Antibody swaps at the surface of a DUF433 protein

The target, a DUF433 domain-containing protein from Rhodohalobacter: MAPGNNPIEKRKDVLGGTPVFKSTRVPVSTFFEYLELGHTINDFLNDFPTVSREQAIQVLEKFKDQLLQPQ

The starting antibody Fv: VH: EVQLVESGAEVKKPGSSVKVSCMASGGTFNKLAISWVRQAPGQGLEWMGGIIAGPGTANYAQKFQGRVTITADASTSTVYMELSSLRSEDTAVYYCARVRPFPRGDDVSYGLDVWGQGTTVTVSS VL: QSALTQPASLSGSPGQSITISCSGSSSEFGGYNYISWYQQHPGKAPKLIIYDVSKRPSGVSDRLSGSKSGTTASLTISGLQAEDEADYYCSSSPSIKSFVFGGGTKLTVL

The two are predicted to dock like this:
């Protein structure tokens, strides 16, 4: 992930430091829970319009890249 | 509308296990999120754990980690909660409840908006 | 142990308003943006009466209202009636698979 383009932030004053989408109060865990419930990315973005599609895709790419890294 | 029907009352001995069922109807089972909440006599509500039925992914309260297992069976539209190594202090009413997200733009809240009627589990020596 | 603090009991007279408090630490409310409230009559399952701090599900009386200020959420019942006699629980949830309950408040209508 390039510097300054991280889709995730942690701030003590936002949900106790829970990982959120940058510049929002929307937990990244909420995104994954929507997908686990069988919702689409578009369903999530409609419910949380402060999150951009780019940010949601960047989170998926980050997870994918972690899975593809050698352990 | 989603409805939750729990299994009947149980009397158990200390050291044994109990498995309470929660059958869901009126919705798409694989899209349900279910929490288990218990209430000892004269006491408050205590969250035990939860599951998202489709993927079968569960999370447990630290107090119950290692003793509770929550599972889902799509073929019967039923979620199960199994509590092992029972003690007298596990005597309680066990509720299942549906978790619903309530999005509000930049925030989300969650609520337990549908409840089973509860299953009384008595642990007696 | 509950991280959300409620008074153990409260009482009020018919027609009055009463407010039930629910207090958390800064991290509880700063980290958990939402409070929900549950009403439980004796021998019955709890019922969701307030979600998202202040919103009512369909079928819940407009005599019940919720608010939050700082680390304290409040449930207010106006025009108190006999059927309001119940136990009341606040709750917060950091995720769809994690809940915390307050200790509960027994409301008596005298």
């Amino acid at each position: 992930m390039a510097p300054g383009n991280n889709p995730i932030e942690k701030r003590k004053d936002v949900l106790g430091g829970t990982p959120v989408f940058k510049s929002t109060r929307v937990p990244v865990s909420t995104f994954f829970e929507y997908l686990e419930l069988g919702h689409t990315i578009n369903d999530f973005l409609n419910d949380f319009p402060t999150v951009s599609r780019e940010q949601a895709i960047q989170v998926l790419e980050k997870f994918k890249d972690q899975l593809l890294q050698p352990q | 509308e989603v409805q939750l029907v729990e299994s009947g009352a149980e009397v158990k001995k200390p050291g044994s296990s109990v498995k309470v069922s929660c059958m869901a109807s009126g919705g798409t089972f694989n899209k349900l999120a279910i929490s288990w909440v218990r209430q000892a006599p004269g006491q408050g509500l205590e969250w035990m754990g939860g599951i998202i039925a489709g993927p079968g992914t569960a999370n447990y309260a630290q107090k119950f980690q290692g003793r509770v297992t929550i599972t889902a069976d799509a073929s019967t539209s039923t979620v199960y909660m199994e509590l092992s190594s029972l003690r007298s202090e596990d005597t309680a009413v066990y509720y299942c409840a549906r978790v619903r997200p309530f999005p509000r733009g930049d925030d989300v809240s969650y609520g337990l908006d549908v409840w089973g009627q509860g299953t009384t589990v008595t642990v007696s020596s | 142990q509950s991280a959300l603090t409620q008074p153990a009991s409260l009482s009020g007279s018919p027609g009055q308003s009463i407010t039930i408090s629910c207090s958390g630490s800064s991290s509880e409310f700063g980290g958990y943006n939402y409070i929900s409230w549950y009403q439980q009559h004796p021998g019955k399952a709890p019922k969701l009466i307030i979600y998202d701090v202040s919103k009512r599900p369909s079928g819940v009386s407009d005599r019940l209202s919720g608010s939050k200020s700082g680390t304290t959420a409040s449930l207010t019942i106006s025009g108190l009636q006999a059927e309001d006699e119940a136990d009341y629980y606040c709750s917060s949830s950091p995720s769809i698979k994690s809940f915390v309950f307050g200790g509960g408040t027994k409301l008596t209508v005298l």

The site combined helical target residues, including Thr30, Glu33, Glu36, Leu37 and Asp47, with loops around Leu15, Arg25 and Phe48 to Thr50. Heavy-chain CDR-H3 reached from target Arg25 and Thr50 to Glu33, CDR-H1, CDR-H2 and CDR-L3 gathered around Glu36 and Leu37, and light-chain CDR-L1 met Leu15 and Gly16. All structures and outcomes here were computed, not measured by experiment. Numbering is sequential along each chain, and each round started from the best design so far, the incumbent.

1. Heavy-chain D106N+Y110D changed two hydrogen-bonding residues: Asp106 engaged target Thr50 and the Arg25 backbone, and Tyr110 engaged target Thr30 and Glu33. Introducing the pair decreased predicted affinity. No reliable pose emerged, but a short acid at 110 would plausibly lose the tyrosine's reach and repel target Glu33.

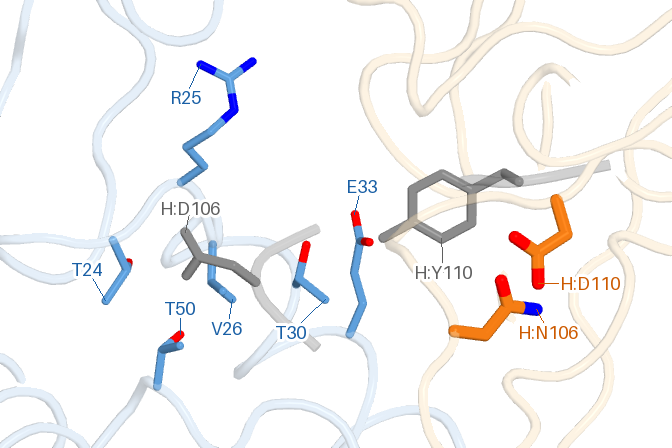
Heavy-chain D106N+Y110D laid onto the earlier pose, with old side chains gray, new ones orange, and target residues, including Arg25, Thr30, Glu33 and Thr50, blue. Only one of the repeated predictions is pictured each time, with dashes for its possible hydrogen bonds; the discussion ignores those that don't recur across predictions.

2. Heavy-chain I52N+G105H replaced an isoleucine lying against target Glu36 and Leu37 and a glycine grazing target Val26 and Asp47 to Thr50. The variant was predicted to perform worse than the incumbent. Its placement was uncertain, so lost hydrophobic packing at 52 was only a guess at the cause.

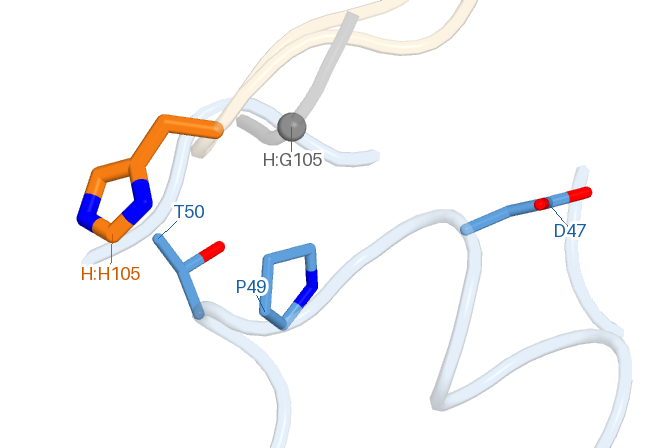
Heavy-chain G105H beside target Asp47, Pro49 and Thr50.

3. Heavy-chain P101E+G105R changed the same glycine and a proline with no consistent target contact. Modeling suggested that the binder roughly retained its affinity, and the incumbent stayed. Without a dependable pose, two harmless swaps could not be distinguished from two that cancelled.

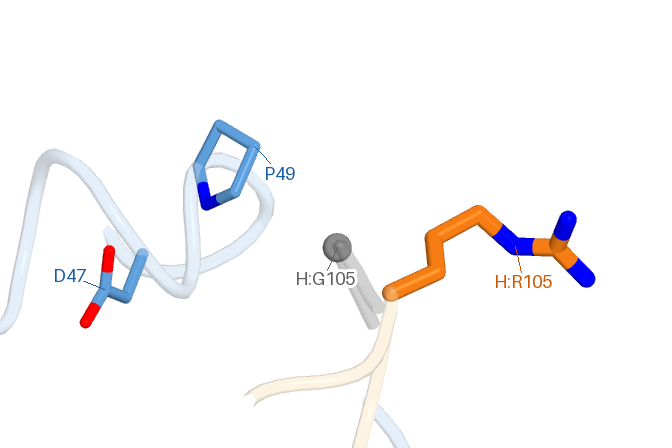
Heavy-chain G105R near target Asp47 and Pro49.

4. Heavy-chain P103D + light-chain G30A altered a proline resting on target Asp47 and Phe48 and a glycine hydrogen-bonded, backbone to backbone, with target Leu15 and Gly16. The pair made a looser binder, by prediction. The geometry was unresolved, though an acid beside target Asp47 could have been repelled, and alanine could have strained the light-chain loop.

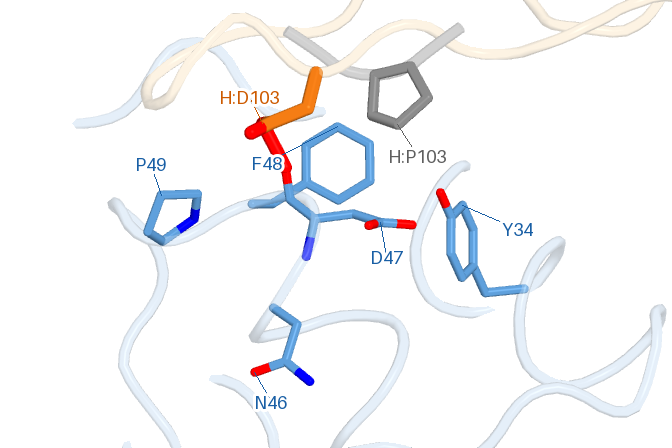
Heavy-chain P103D among target Tyr34, Asp47, Phe48 and Pro49.

5. Heavy-chain K31L + light-chain N33Q replaced a lysine against target Leu37 and Gly38 and an asparagine hydrogen-bonded to target Arg25. Introducing them lowered computed affinity. The longer amide may have fitted poorly, but no trustworthy pose was available to implicate either swap.

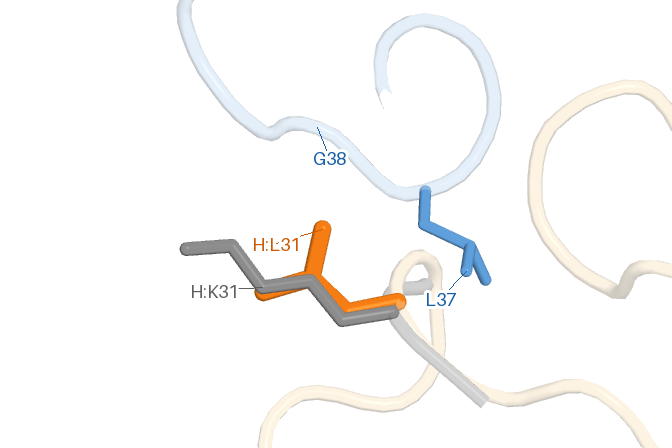
Heavy-chain K31L next to target Leu37 and Gly38.

6. In light-chain G31R+I96L, the old glycine skimmed target Leu15 and Gly16, while the isoleucine packed against target Glu33 and Leu37 and made a backbone hydrogen bond to Glu33. The variant was predicted to perform better and became the incumbent. Light-chain Arg31 only brushed target Leu15, Gly16 and Thr18, Leu96 hardly met target Glu33, and heavy-chain Pro101 now rested on target Tyr34. These contacts did not readily explain the gain.

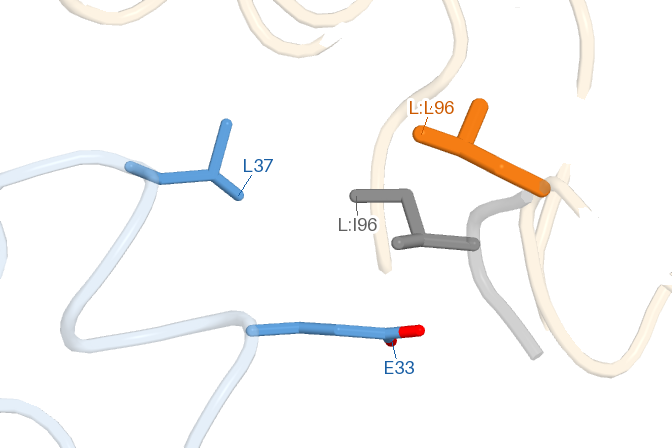
Light-chain I96L with target Glu33 and Leu37.

7. Heavy-chain P101I replaced the proline now lying on target Tyr34. Modeling suggested a large gain in affinity, and the swap was kept. Ile101 reached both target Tyr34 and Leu37. Heavy-chain Tyr110 added packing on target Glu33, and light-chain Tyr34 on target Leu15, while heavy-chain Lys31 left target Leu37. The branched side chain probably covered the helix's hydrophobic patch more fully, and removing proline may also have let the loop settle.

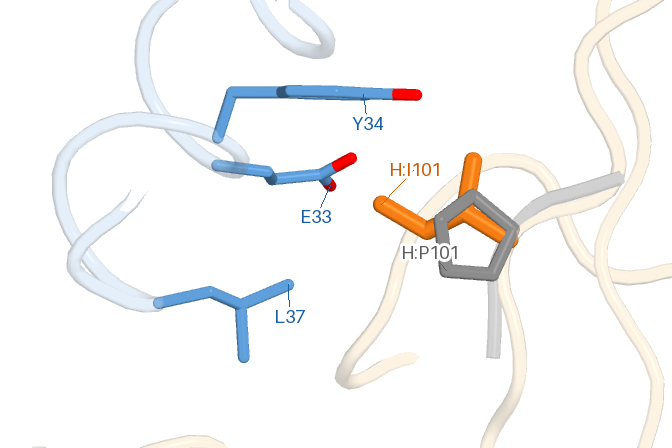
Heavy-chain P101I facing target Glu33, Tyr34 and Leu37.

8. Heavy-chain G105R+D107E changed two residues with only glancing contacts, the glycine near target Val26 and Asp47 to Thr50, the aspartate near target Arg25, Val26 and Phe48. The pair was predicted to make a tighter binder and was carried forward. Arg105 lay against target Pro49, while Glu107 packed against target Arg25 and formed a salt bridge with it. Added reach probably helped, although the two contributions could not be separated.

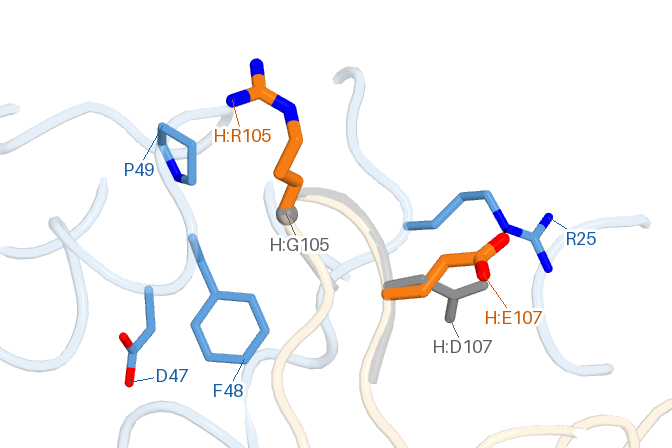
Heavy-chain G105R+D107E with target Arg25, Asp47, Phe48 and Pro49.

9. Heavy-chain I52N+P103Y replaced the isoleucine on target Glu36 and the proline on target Asp47 and Phe48. Introducing both sharply decreased predicted affinity. Asn52 hydrogen-bonded to target Glu36 and touched Leu37, and Tyr103 extended to target Pro49, which heavy-chain Arg105 lost. The ring may have crowded out the arginine, but the asparagine could have shared the blame.

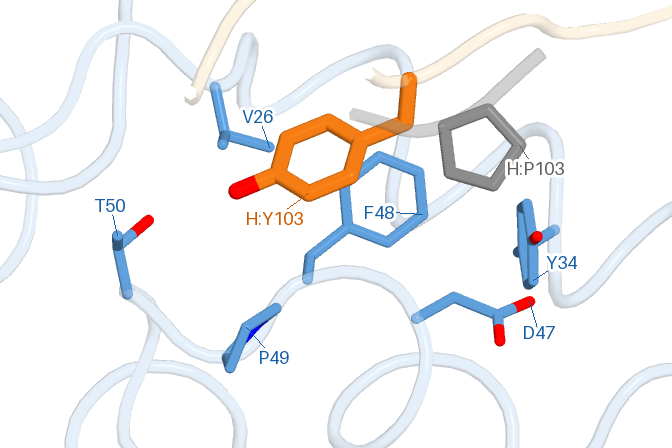
Heavy-chain P103Y amid target Val26, Tyr34 and Asp47 to Thr50.

10. Heavy-chain P103L changed only that proline on target Asp47 and Phe48. The variant was predicted to perform far worse than the incumbent. Leucine kept both contacts, but its heavy-chain neighbors shifted: Ile101 lost target Tyr34, Arg105 lost target Pro49, and Asp106 traded target Thr24 for Val26. Proline's constrained backbone probably held CDR-H3 in a shape that served the residues around it.

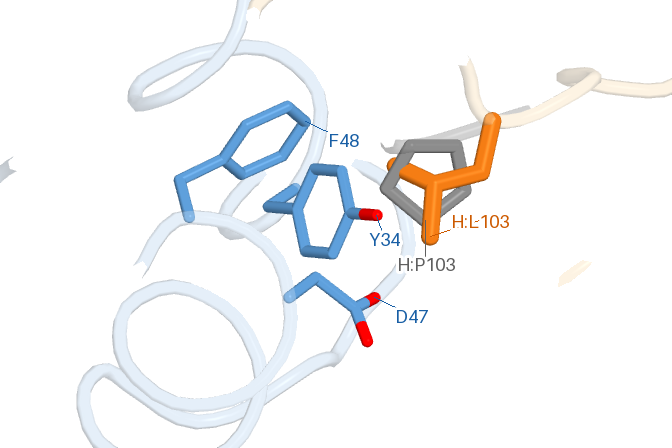
Heavy-chain P103L beside target Tyr34, Asp47 and Phe48.

11. In heavy-chain T57E+D106E, the threonine had only grazed target Glu36, whereas the aspartate nestled among target Thr24, Arg25 and Thr50, hydrogen-bonding to the last two. Modeling suggested a large loss of affinity. Glu57 found no lasting partner, and Glu106 kept only its packing on target Thr50. The extra methylene probably pushed the carboxylate out of hydrogen-bonding position, though an acid near target Glu36 may also have hurt.

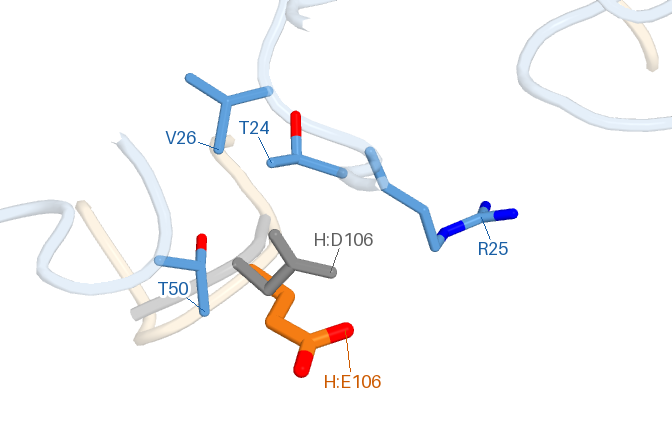
Heavy-chain D106E with target Thr24, Arg25, Val26 and Thr50.

12. Heavy-chain R105K + light-chain L96I exchanged the arginine on target Pro49 and the leucine, which by now packed against target Glu33 and Leu37 and made a backbone hydrogen bond to Glu33. The predicted binding was neither tighter nor looser, so the incumbent stayed. Both replacements preserved those contacts, and heavy-chain Ile52 picked up target Leu37. Similar side chains apparently did the same jobs.

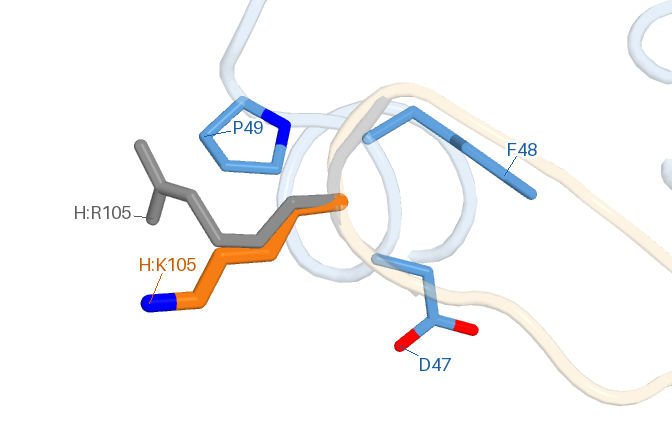
Heavy-chain R105K near target Asp47, Phe48 and Pro49.

13. Heavy-chain P103I + light-chain Y34V replaced the proline on target Asp47 and Phe48 and the tyrosine on target Leu15. Introducing them reduced computed affinity. Ile103 kept the proline's partners, but Val34 made no stable contact. In the heavy chain, Arg105, Asp106 and Val108 lost target Pro49, Thr24 and Pro27, respectively, although Ile52 gained target Leu37 and Asp106 target Val26. This resembled the loop disturbance inferred in round 10.

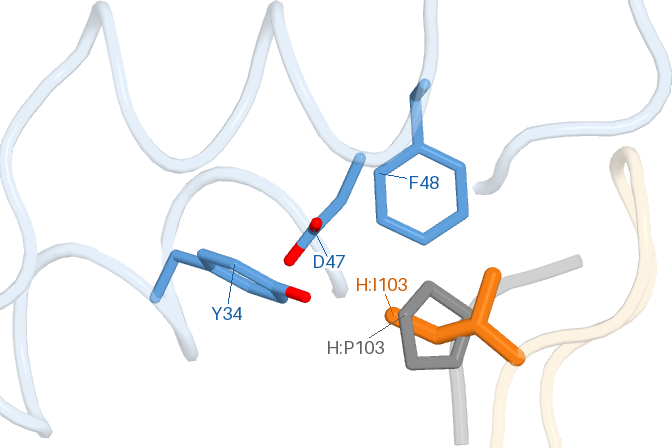
Heavy-chain P103I alongside target Tyr34, Asp47 and Phe48.

14. Light-chain L96I came alone, replacing the leucine on target Glu33 and Leu37. The variant was predicted to perform on par with the incumbent and was not adopted. Local contacts survived, while heavy-chain Ile52 gained target Leu37 and heavy-chain Thr57 hydrogen-bonded to target Glu36. The isomers seemed interchangeable, pointing tentatively to light-chain G31R as the useful swap in round 6.

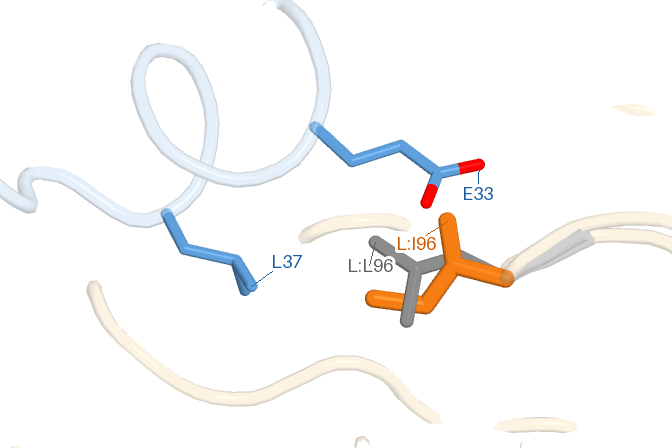
Light-chain L96I against target Glu33 and Leu37.

15. Light-chain N33D+Y34L changed an asparagine now just brushing target Arg25 and the tyrosine on target Leu15. Modeling suggested that affinity was about retained, leaving the incumbent in place. Asp33 formed a salt bridge with target Arg25, while Leu34 had no persistent contact, so a gain may have offset a loss.

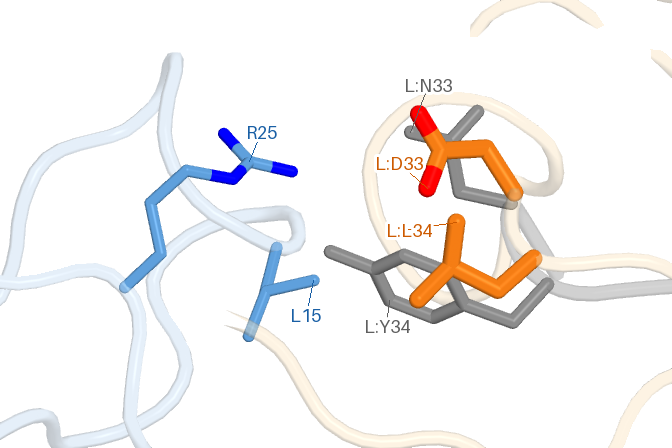
Light-chain N33D+Y34L with target Leu15 and Arg25.

16. Heavy-chain P103I + light-chain R31S replaced the proline on target Asp47 and Phe48 and the arginine skimming target Leu15 and Gly16. The pair was predicted to make a looser binder. Both positions kept their contacts, but heavy-chain Arg105 lost target Pro49, Asp106 again traded target Thr24 for Val26, and Tyr110 lost its hydrogen bond to target Thr30. The recurring pattern suggested the missing proline, without clearing the serine.

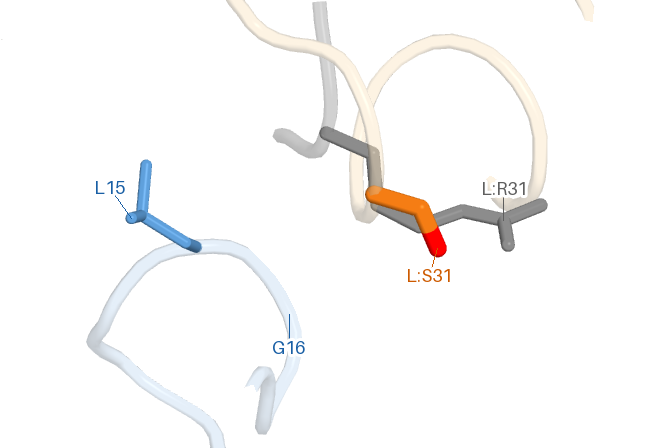
Light-chain R31S beside target Leu15 and Gly16.

17. Heavy-chain V108T+Y110R changed a valine packed among target Pro27, Thr30 and Phe48 and the tyrosine hydrogen-bonded to target Thr30 and Glu33. Introducing the pair greatly decreased predicted affinity. Thr108 kept the same neighbors, while Arg110 offered only a salt bridge to target Glu33. That probably failed to replace the tyrosine's hydrogen bonds and ring packing, and a hydroxyl at 108 may have been costly in largely nonpolar surroundings.

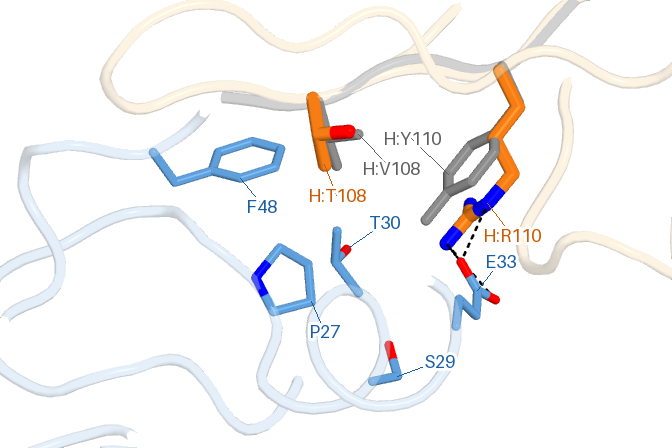
Heavy-chain V108T+Y110R among target Pro27, Thr30, Glu33 and Phe48.

The best design was the one from round 8, carrying light-chain G31R+I96L and heavy-chain P101I+G105R+D107E. It was predicted to bind far better than the start, with a confidently modeled interface.

Its sequence: VH: EVQLVESGAEVKKPGSSVKVSCMASGGTFNKLAISWVRQAPGQGLEWMGGIIAGPGTANYAQKFQGRVTITADASTSTVYMELSSLRSEDTAVYYCARVRIFPRRDEVSYGLDVWGQGTTVTVSS VL: QSALTQPASLSGSPGQSITISCSGSSSEFGRYNYISWYQQHPGKAPKLIIYDVSKRPSGVSDRLSGSKSGTTASLTISGLQAEDEADYYCSSSPSLKSFVFGGGTKLTVL

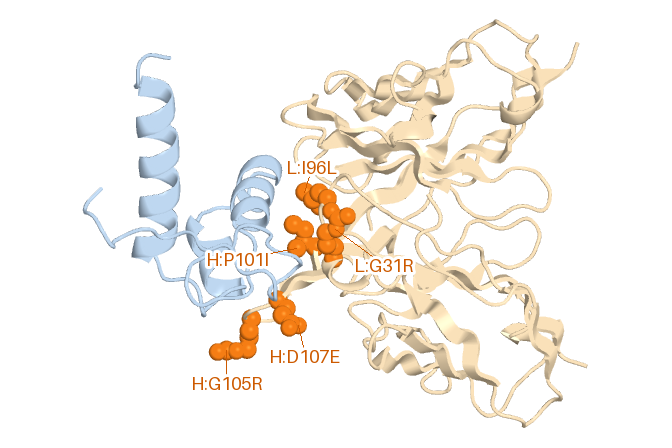
The whole final complex, with the target pale blue, the binder pale orange and side chains that differ from the start as orange spheres.

The predictions favored an interface carried by heavy-chain CDR-H3. The clearest preferences, each isolated by a single swap, were isoleucine at 101 over target Tyr34 and Leu37, and proline at 103, apparently to shape the loop. Paired swaps supported a short acid at 106 for target Thr50 and the Arg25 backbone, a longer acid at 107 for the Arg25 side chain, and arginine or lysine at 105 along target Pro49. They also supported nonpolar valine at 108 against target Pro27 and Phe48, and tyrosine at 110 bridging target Thr30 and Glu33. In the light chain, leucine or isoleucine at 96 suited target Glu33 and Leu37, and Arg31 seemed worth keeping despite its sparse contacts.

The predictions argued against replacing heavy-chain Pro103 and, less cleanly, against altering heavy-chain Asp106, putting a charge at 110, or making 52 or 108 polar. A new hydrogen bond or salt bridge was not enough to raise predicted affinity when existing packing was lost along with it.